The target was the flagellar secretion chaperone FliS, from an unclassified member of the candidate division Zixibacteria.

Target sequence: MMNNNVKKYEAVDTLGRTSVELVVKVYDGAIASLKQAAGAYQKGQTKEGYDSIEKAKKFVVHLYTTLDEDKGQDIARRLSQLYAYVIEKLNIVQATKDLSLIDDSITVLSNVREGWDQLAGQIKHTTAKTENEPHQEKPVRGVSFSI

Starting minibinder sequence: QKEEKIGEEELLKFLSSVFEIIEALAQKTKGPGKRVLQKFENYFFAFAQVYLLVSSEPGLSPEEKEALYELIFEAFQKFVEKFLKKLKQ

Folding the sequences together gives this model.
């Protein structure tokens, strides 16, 4: 029976073909660069630490520049503020070598990244549960599509 | 494309209201509870960001977007349930 369960599996595959996968990779790149910077600074390798922070900032700037504030309104503004906060802290790290600000930045980004894992896990759980249930109607939630 | 774009704006306002509530609670809460609220807010950023990416993705049909919104809402509801349980602790 071709139904909502099949469409949900197809939607999950489609999600993997979108900007979502790229964003997750950008978060991972930023976090890895920050961990590399922390290690370098701990070893007294100031240039390597500085360069690793520059790399992390480039990942975060990419996240910032991809936001559509016209479509996202307050949510996009809040995401922009999160990214600006991280960039500000990283600039201070480069000036002061305050490793606690690297840790703070890793914590913020890692928590958002963990939210992606929670979402992915719950989507898998939901699609598996729906696959085992009787046919159900497509929910109507008042969500709009721009296309 | 339907007038349900107004519903999308209502969803965005709802998500914004959730952020405001979390931030207000975090400002009034001290110690370990504040860290839990801040972590919840960061998780909520992931859900909000996925919604924005899906909403803005030109390669998705209206049917694909609707299916993804359903999955995101269901995941979000379960996430809120987990948060309420942690807040009681």
């Amino acid at each position: 029976m071709m139904n909502n369960n099949v469409k949900k599996y197809e939607a999950v595959d489609t999600l993997g073909r979108t900007s979502v996968e790229l964003v997750v990779k950008v978060y991972d790149g930023a976090i890895a660069s920050l961990k590399q910077a922390a290690g370098a600074y701990q070893k007294g390798q100031t240039k390597e630490g500085y360069d690793s922070i520059e790399k992390a900032k480039k990942f975060v700037v990419h996240l910032y520049t991809t936001l559509d504030e016209d479509k996202g309104q307050d949510i996009a503004r809040r995401l922009s503020q999160l990214y600006a906060y991280v960039i500000e802290k990283l600039n201070i790290v480069q000036a002061t070598k305050d490793l606690s600000l690297i840790d703070d930045s890793i914590t913020v980004l890692s928590n958002v990244r963990e939210g992606w894992d929670q979402l992915a896990g719950q989507i898998k759980h939901t699609t598996a549960k729906t696959e085992n249930e009787p046919h159900q109607e497509k929910p109507v939630r008042g969500v709009s599509f721009s296309i | 494309q339907k007038e349900e774009k107004i519903g999308e704006e209502e969803l965005l306002k709802f998500l914004s209201s959730v952020f405001e509530i979390i931030e207000a609670l975090a400002q009034k809460t001290k110690g370990p509870g504040k860290r839990v609220l801040q972590k919840f807010e960061n998780y909520f950023f992931a859900f909000a960001q996925v919604y924005l990416l899906v909403s803005s993705e030109p390669g998705l049909s209206p049917e694909e977007k609707e299916a993804l919104y359903e999955l995101i809402f269901e995941a979000f509801q379960k996430f809120v349930e987990k948060f309420l349980k942690k807040l009681k602790q």

All structures and outcomes described here are predictions from a structural model, and none has been verified by experiment.

The first mutant of the binder was Ser16→Val/Leu53→Phe. Ser16, in the first helix, had hydrogen-bonded to the target's Asp74, while Leu53, in the second, had rested against the target's Ser19, Val23 and Trp116. The pair ranked far worse than the starting design, which remained the current lead. No reliable binding mode emerged. Valine cannot supply a side-chain hydrogen bond and phenylalanine may have been too bulky, but their effects could not be separated.

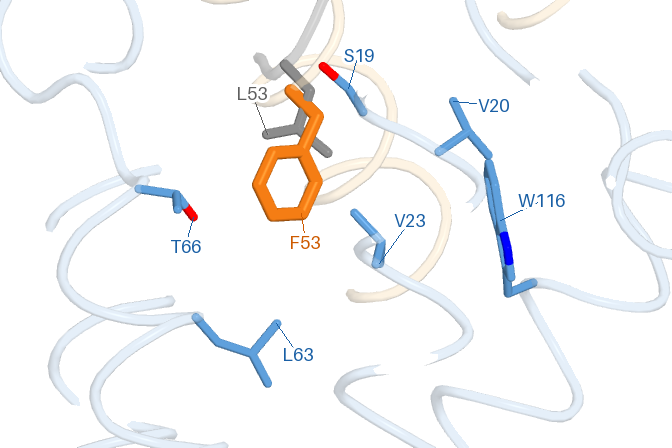
Leu53→Phe near the target's Ser19, Val23 and Trp116, with the old side chain in gray, the new one in orange and target residues in blue. Here and below, any dashes link polar atoms that lie close in one sampled model; only those that persist from model to model count as bonds in the text.

Pro62→Ala altered a residue in the third helix that had no lasting contact with FliS. It was predicted to be tolerated, with no real gain, and was not kept. Alanine also stayed clear of the target, and the rigid proline ring appeared dispensable.

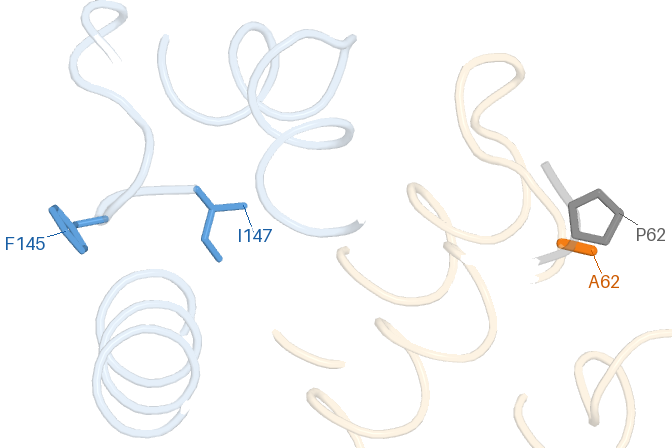
Pro62→Ala, shown with the target's Phe145 and Ile147.

Glu20→Trp/Leu53→Thr replaced a first-helix salt bridge to the target's Arg78, together with the leucine beside its Trp116. The ranking hardly moved, and the current lead stood. Trp20 only grazed the target's Asp74 and Arg78, and Thr53 lay against its Ser19 and Val20. The binder shifted, losing the hydrogen bond from Gln49 to the target's Tyr27 but forming a salt bridge from Glu64 to the target's Arg17. Gains and losses may have cancelled out.

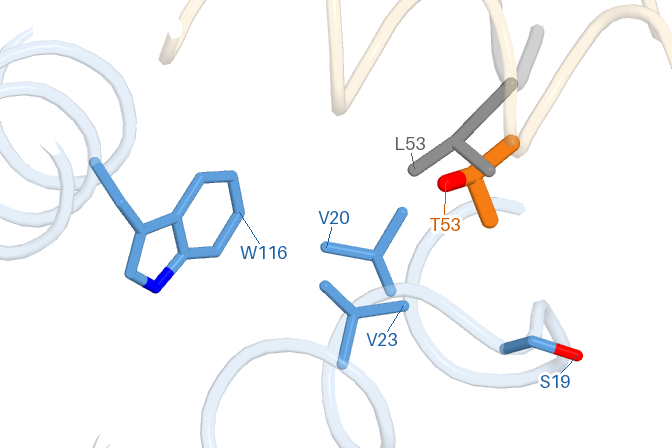
Leu53→Thr beside the target's Ser19, Val20, Val23 and Trp116.

Asn42→Leu changed a second-helix residue that had touched only the target's Asn111. This mutant ranked better and became the current lead. Leucine kept that contact and also reached the target's Leu82, Val108 and Val112, probably covering a hydrophobic patch that the polar amide had suited poorly. Elsewhere, the binder's Glu64 paired with the target's Arg17, while its Glu70 lost a salt bridge to the target's Lys8.

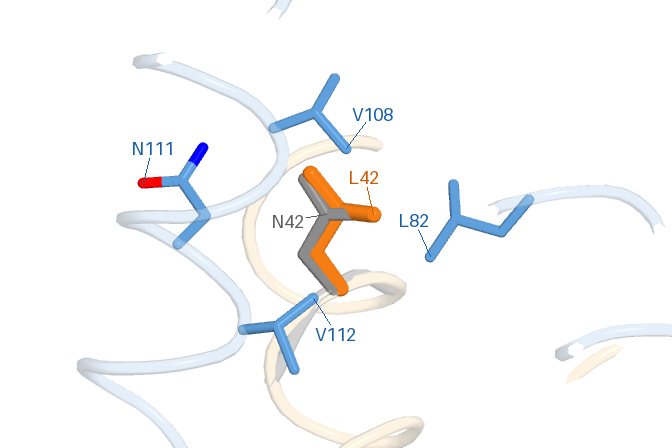
Asn42→Leu among the target's Leu82, Val108, Asn111 and Val112.

In Leu52→Arg/Val54→Ile, both mutations fell in the second helix, where Leu52 had lain against the target's Ile75 and Ala76 and Val54 had brushed its Leu15. The combination was predicted to be severely damaging. The model could not place the binder with confidence. A long, charged side chain on a nonpolar surface was the likelier cause, although arginine was not tested alone.

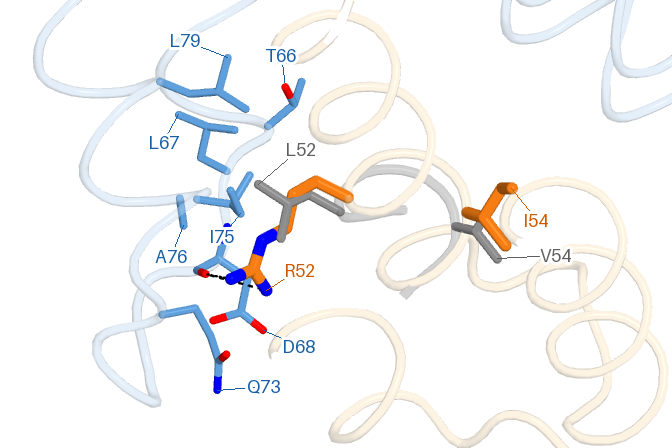
Leu52→Arg/Val54→Ile near the target's Leu67, Ile75, Ala76 and Leu79.

Ala67→Gly removed a third-helix methyl group at the very edge of contact with the target's Ala11. The mutant ranked about level with the current lead and did not replace it. Glycine remained just as marginal, suggesting that the methyl had contributed little.

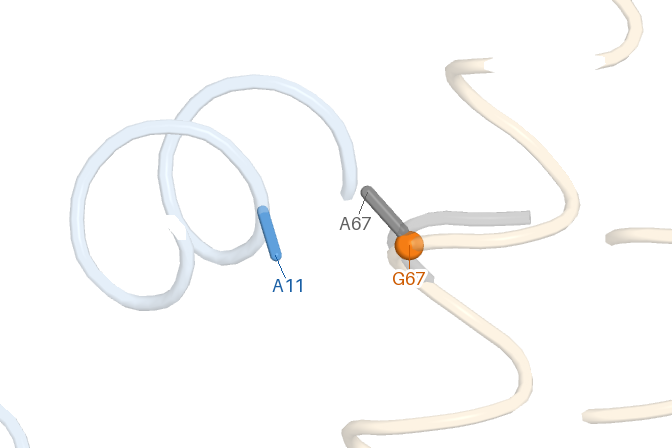
Ala67→Gly opposite the target's Ala11.

Leu84→Lys lay late in the third helix, where the leucine had made no persistent contact with FliS. The prediction was essentially unchanged, and leucine was retained. Lysine found no partner on the target either, which probably explained why the added charge was tolerated.

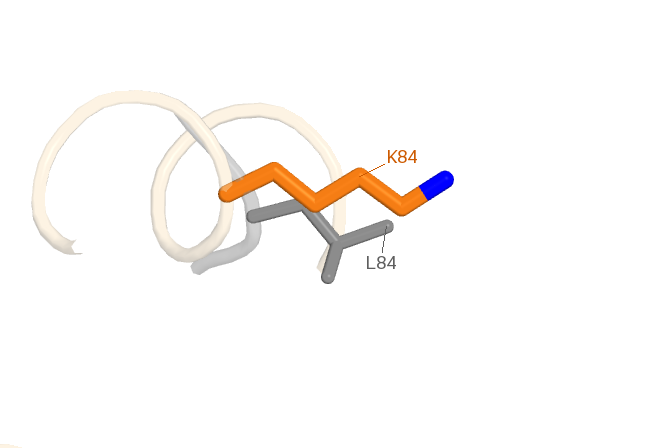
Leu84→Lys, with no target residue near enough to be drawn.

Phe45→Trp/Val50→Asn involved the middle of the second helix. Phe45 had fitted against the target's Arg78, Leu79, Leu82 and Val112, and Val50 against its Trp116 and Leu119. The mutant ranked far below the current lead, and no dependable complex was obtained. The larger ring may have crowded its site, the amide may have been too polar for its hydrophobic neighbors, or both.

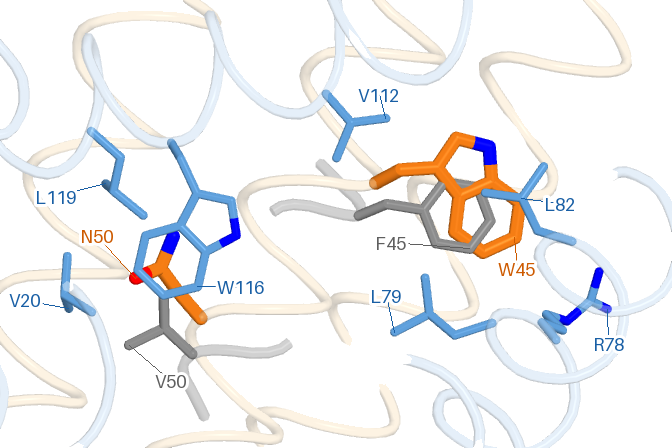
Phe45→Trp/Val50→Asn with the target's Arg78, Leu79, Leu82, Val112, Trp116 and Leu119.

Ser16→Tyr/Phe45→Thr exchanged the serine bonded to the target's Asp74 and the same well-surrounded phenylalanine. Together the mutations were predicted to be damaging. Tyr16 leaned on the target's Asp74 and Arg78 without the hydrogen bond, and Thr45 kept hold of its Leu79 and Val112 but fell short of Arg78 and Leu82. A new salt bridge from the binder's Glu41 to the target's Arg78 did not compensate. Lost hydrophobic coverage was a plausible cause, though Tyr16 may have shared the blame.

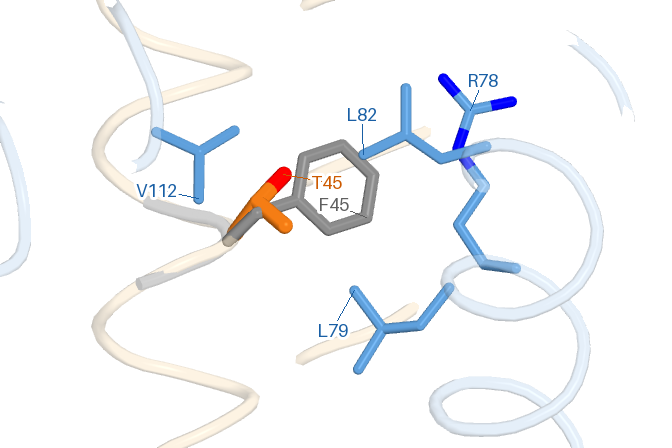
Phe45→Thr facing the target's Arg78, Leu79, Leu82 and Val112.

Phe79→Gln replaced a third-helix ring that had rested on the target's Gln118. It ranked worse, even though glutamine stayed in contact with that residue and added a hydrogen bond to it. An exposed hydrogen bond competes with water, and this one was probably worth less than the broad nonpolar face of the ring.

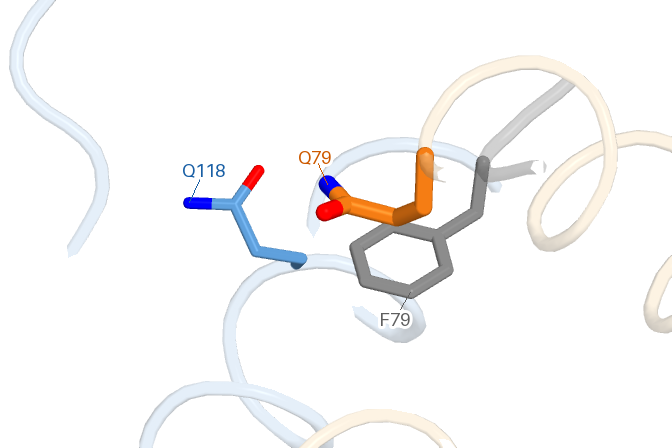
Phe79→Gln beside the target's Gln118.

Leu42→Ser/Tyr43→Thr shortened adjacent residues in the second helix. Leu42 had covered the patch around the target's Val108, and Tyr43 had stretched along its Asn111, Glu114, Gly115 and Gln118, hydrogen-bonding to Glu114. The predicted damage was large. Ser42 touched only the target's Asn111, while Thr43 bonded to that residue's backbone and met the target's Gly115. Serine presumably gave up what leucine had gained, though the shorter reach of threonine may also have mattered.

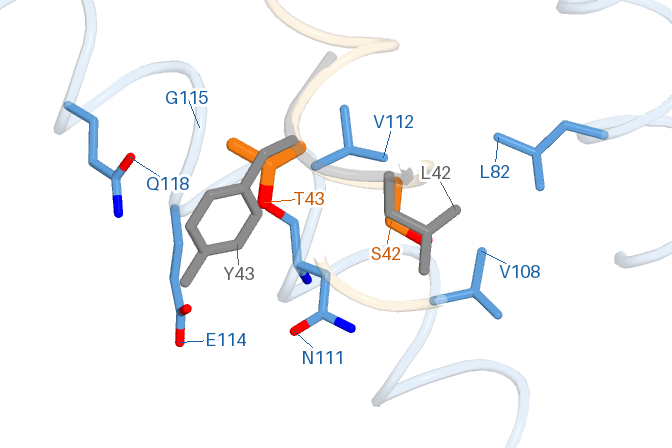
Leu42→Ser/Tyr43→Thr opposite the target's Leu82, Val108, Asn111, Glu114 and Gly115.

Leu12→Tyr/Gln49→Glu spanned the first two helices. Leu12 had touched the target's Gln73 and Ile75, while Gln49 had hydrogen-bonded to its Tyr27 and Tyr83 and lain against Leu79 and Trp116. The pair was predicted to be advantageous and was carried forward as the current lead. Tyr12 preserved the old contacts and added a hydrogen bond to the backbone of the target's Asp74. Glu49 kept the same partners as glutamine, and its carboxylate may have accepted bonds from the tyrosine hydroxyls more strongly. Either mutation could have supplied the gain.

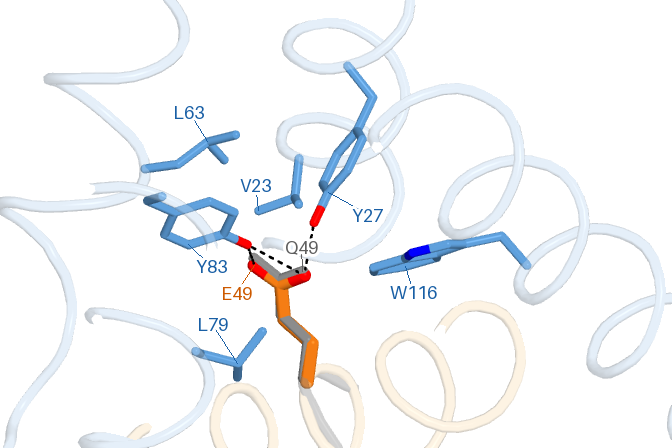
Gln49→Glu among the target's Tyr27, Leu79, Tyr83 and Trp116.

Phe79→Lys returned to the ring lying on the target's Gln118. This time the ranking fell sharply. Lysine hydrogen-bonded to that glutamine but no longer packed against it, and the binder's neighboring Lys78 lost touch with the target's Gln122. As with glutamine at this position, a polar bond seemed a poor substitute for an aromatic surface.

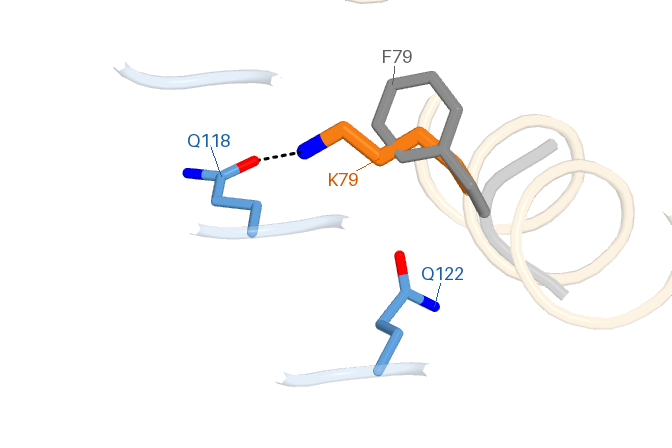
Phe79→Lys near the target's Gln118 and Gln122.

Leu53→Phe/Ala75→Leu enlarged two binder residues. Leu53 now sat against the target's Ser19, Val20 and Val23, and Ala75, in the third helix, just reached its Leu119, Gln122 and Ile123. The mutant ranked much worse. Leu75 made firmer contact with the target's Leu119 and Gln122, but Phe53 retained only its Val23, and the binder's Val50 parted from the target's Val20. Both mutants containing Phe53 had fared badly while one with threonine was tolerated, suggesting limited room there, although each carried a second mutation.

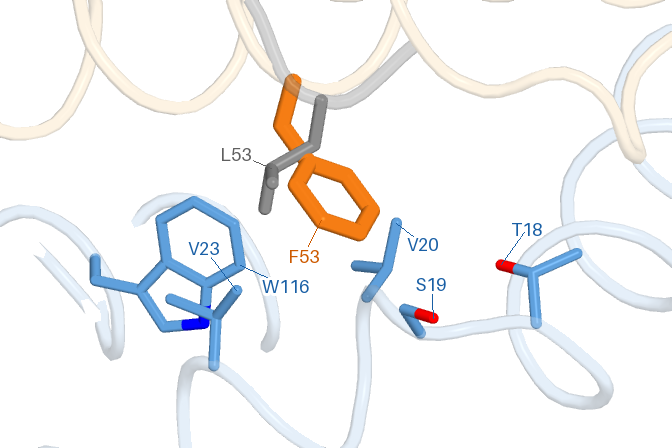
Leu53→Phe beside the target's Ser19, Val20, Val23 and Trp116.

Glu57→Asp/Phe79→Lys combined a change in the loop after the second helix, where Glu57 had touched the target's Thr18, with replacement of the ring on its Gln118. This was predicted to be strongly damaging. The shorter Asp57 scarcely reached the target's Thr18 and Ser19, and Lys79 again offered only a hydrogen bond. Because Lys79 had been very harmful by itself, little could be concluded about the aspartate.

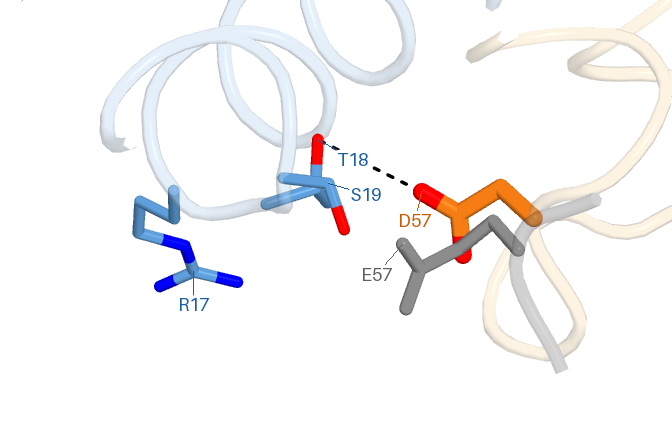
Glu57→Asp near the target's Arg17, Thr18 and Ser19.

Leu42→Phe put an aromatic ring where leucine had been contacting the target's Val108, Asn111 and Val112. It ranked far worse than the current lead. Phenylalanine touched the same residues, so its contacts did not explain the drop. The binder's Val50 did lose the target's Val20, hinting that the larger, stiffer side chain disturbed the seating of the helix.

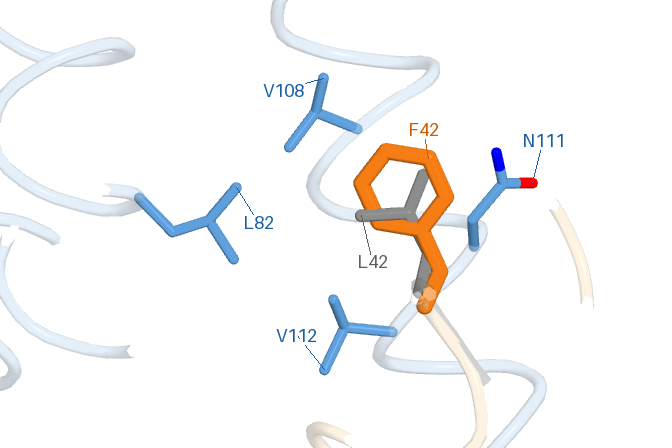
Leu42→Phe among the target's Leu82, Val108, Asn111 and Val112.

Phe47→Met/Ser55→Ala altered second-helix residues that had, respectively, rested on the target's Leu119 and skimmed its Lys71. The pair was predicted to be very damaging. Both replacements kept those contacts, leaving the cause unclear. Farther away, the binder's Ser16 lost its bond to the target's Asp74 and Glu49 drew away from the target's Leu79, so the overall fit may have changed subtly.

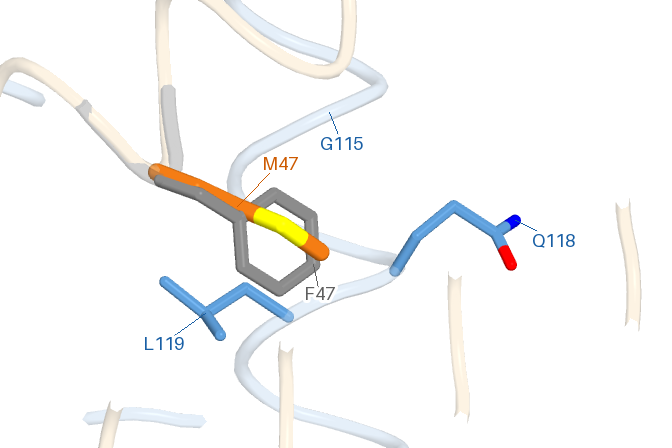
Phe47→Met near the target's Gly115, Gln118 and Leu119.

Tyr43→Gln/Val50→Ala replaced the tyrosine bonded to the target's Glu114 and the valine touching its Val20, Trp116 and Leu119. The mutant ranked better and took over as the current lead. Gln43 hydrogen-bonded to the target's Asn111 and still lay along Glu114 and Gly115, while Ala50 touched only its Trp116. That tryptophan gained a hydrogen bond from the binder's Glu49 and a contact with Leu53, although the binder's Ser16 lost its bond to the target's Asp74. The smaller side chains may have let the helix settle closer, but neither mutation could be credited alone.

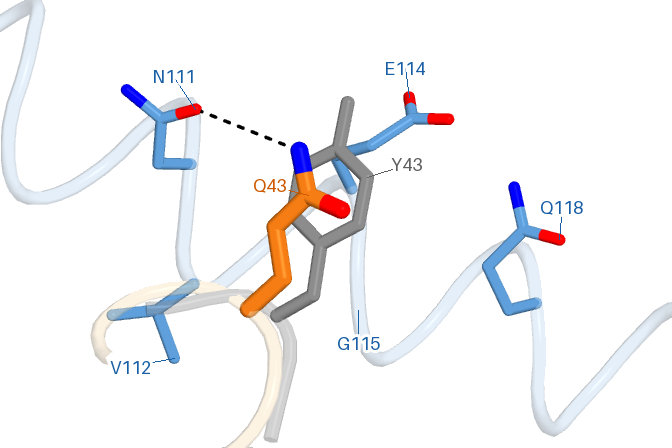
Tyr43→Gln beside the target's Asn111, Glu114, Gly115 and Gln118.

This was the best design overall. It carried Leu12→Tyr/Asn42→Leu/Tyr43→Gln/Gln49→Glu/Val50→Ala, ranked far better than the start and had a confidently predicted interface.

Final sequence: QKEEKIGEEELYKFLSSVFEIIEALAQKTKGPGKRVLQKFELQFFAFAEAYLLVSSEPGLSPEEKEALYELIFEAFQKFVEKFLKKLKQ

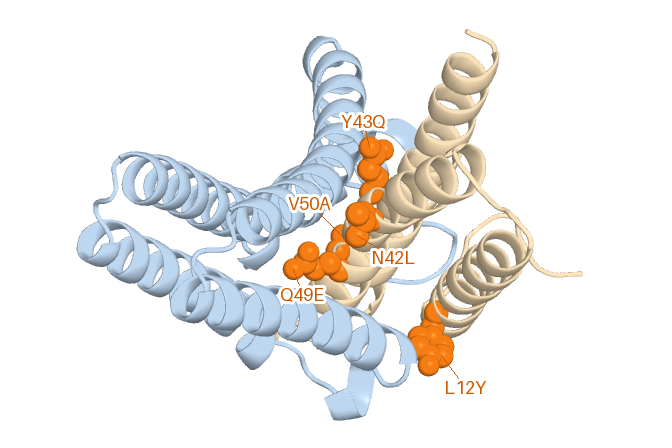
The final complex, with FliS in pale blue, the binder in pale orange and the side chains that differ from the start as orange spheres.

The predictions favored a binder whose second helix carried most of the interface with closely fitted side chains. The clearest preference was for leucine at position 42, over the target's Leu82 and Val108. The best design also placed Phe45 by the target's Leu79 and Val112, Phe47 on its Leu119, Leu52 on its Ile75 and Ala76, and the small Ala46 and Ala50 and aliphatic Leu53 against its Trp116. Polar groups suited sites with well-placed partners, namely Glu49 among the target's Tyr27, Tyr83 and Trp116, and Gln43 beside its Asn111. On the flanking helices, Tyr12 reached the backbone of the target's Asp74, and phenylalanine was preferred at binder position 79, against the target's Gln118.

The predictions argued against glutamine or lysine at binder position 79, and against asparagine or phenylalanine at 42. Less certainly, since the evidence came from paired mutations, they disfavored serine at 42, a much smaller or larger residue at 45, methionine at 47, a polar one at 50, a positive charge at 52 and an aromatic ring at 53. The substitutions tried at binder positions 62, 67 and 84, away from the main contacts, made little difference.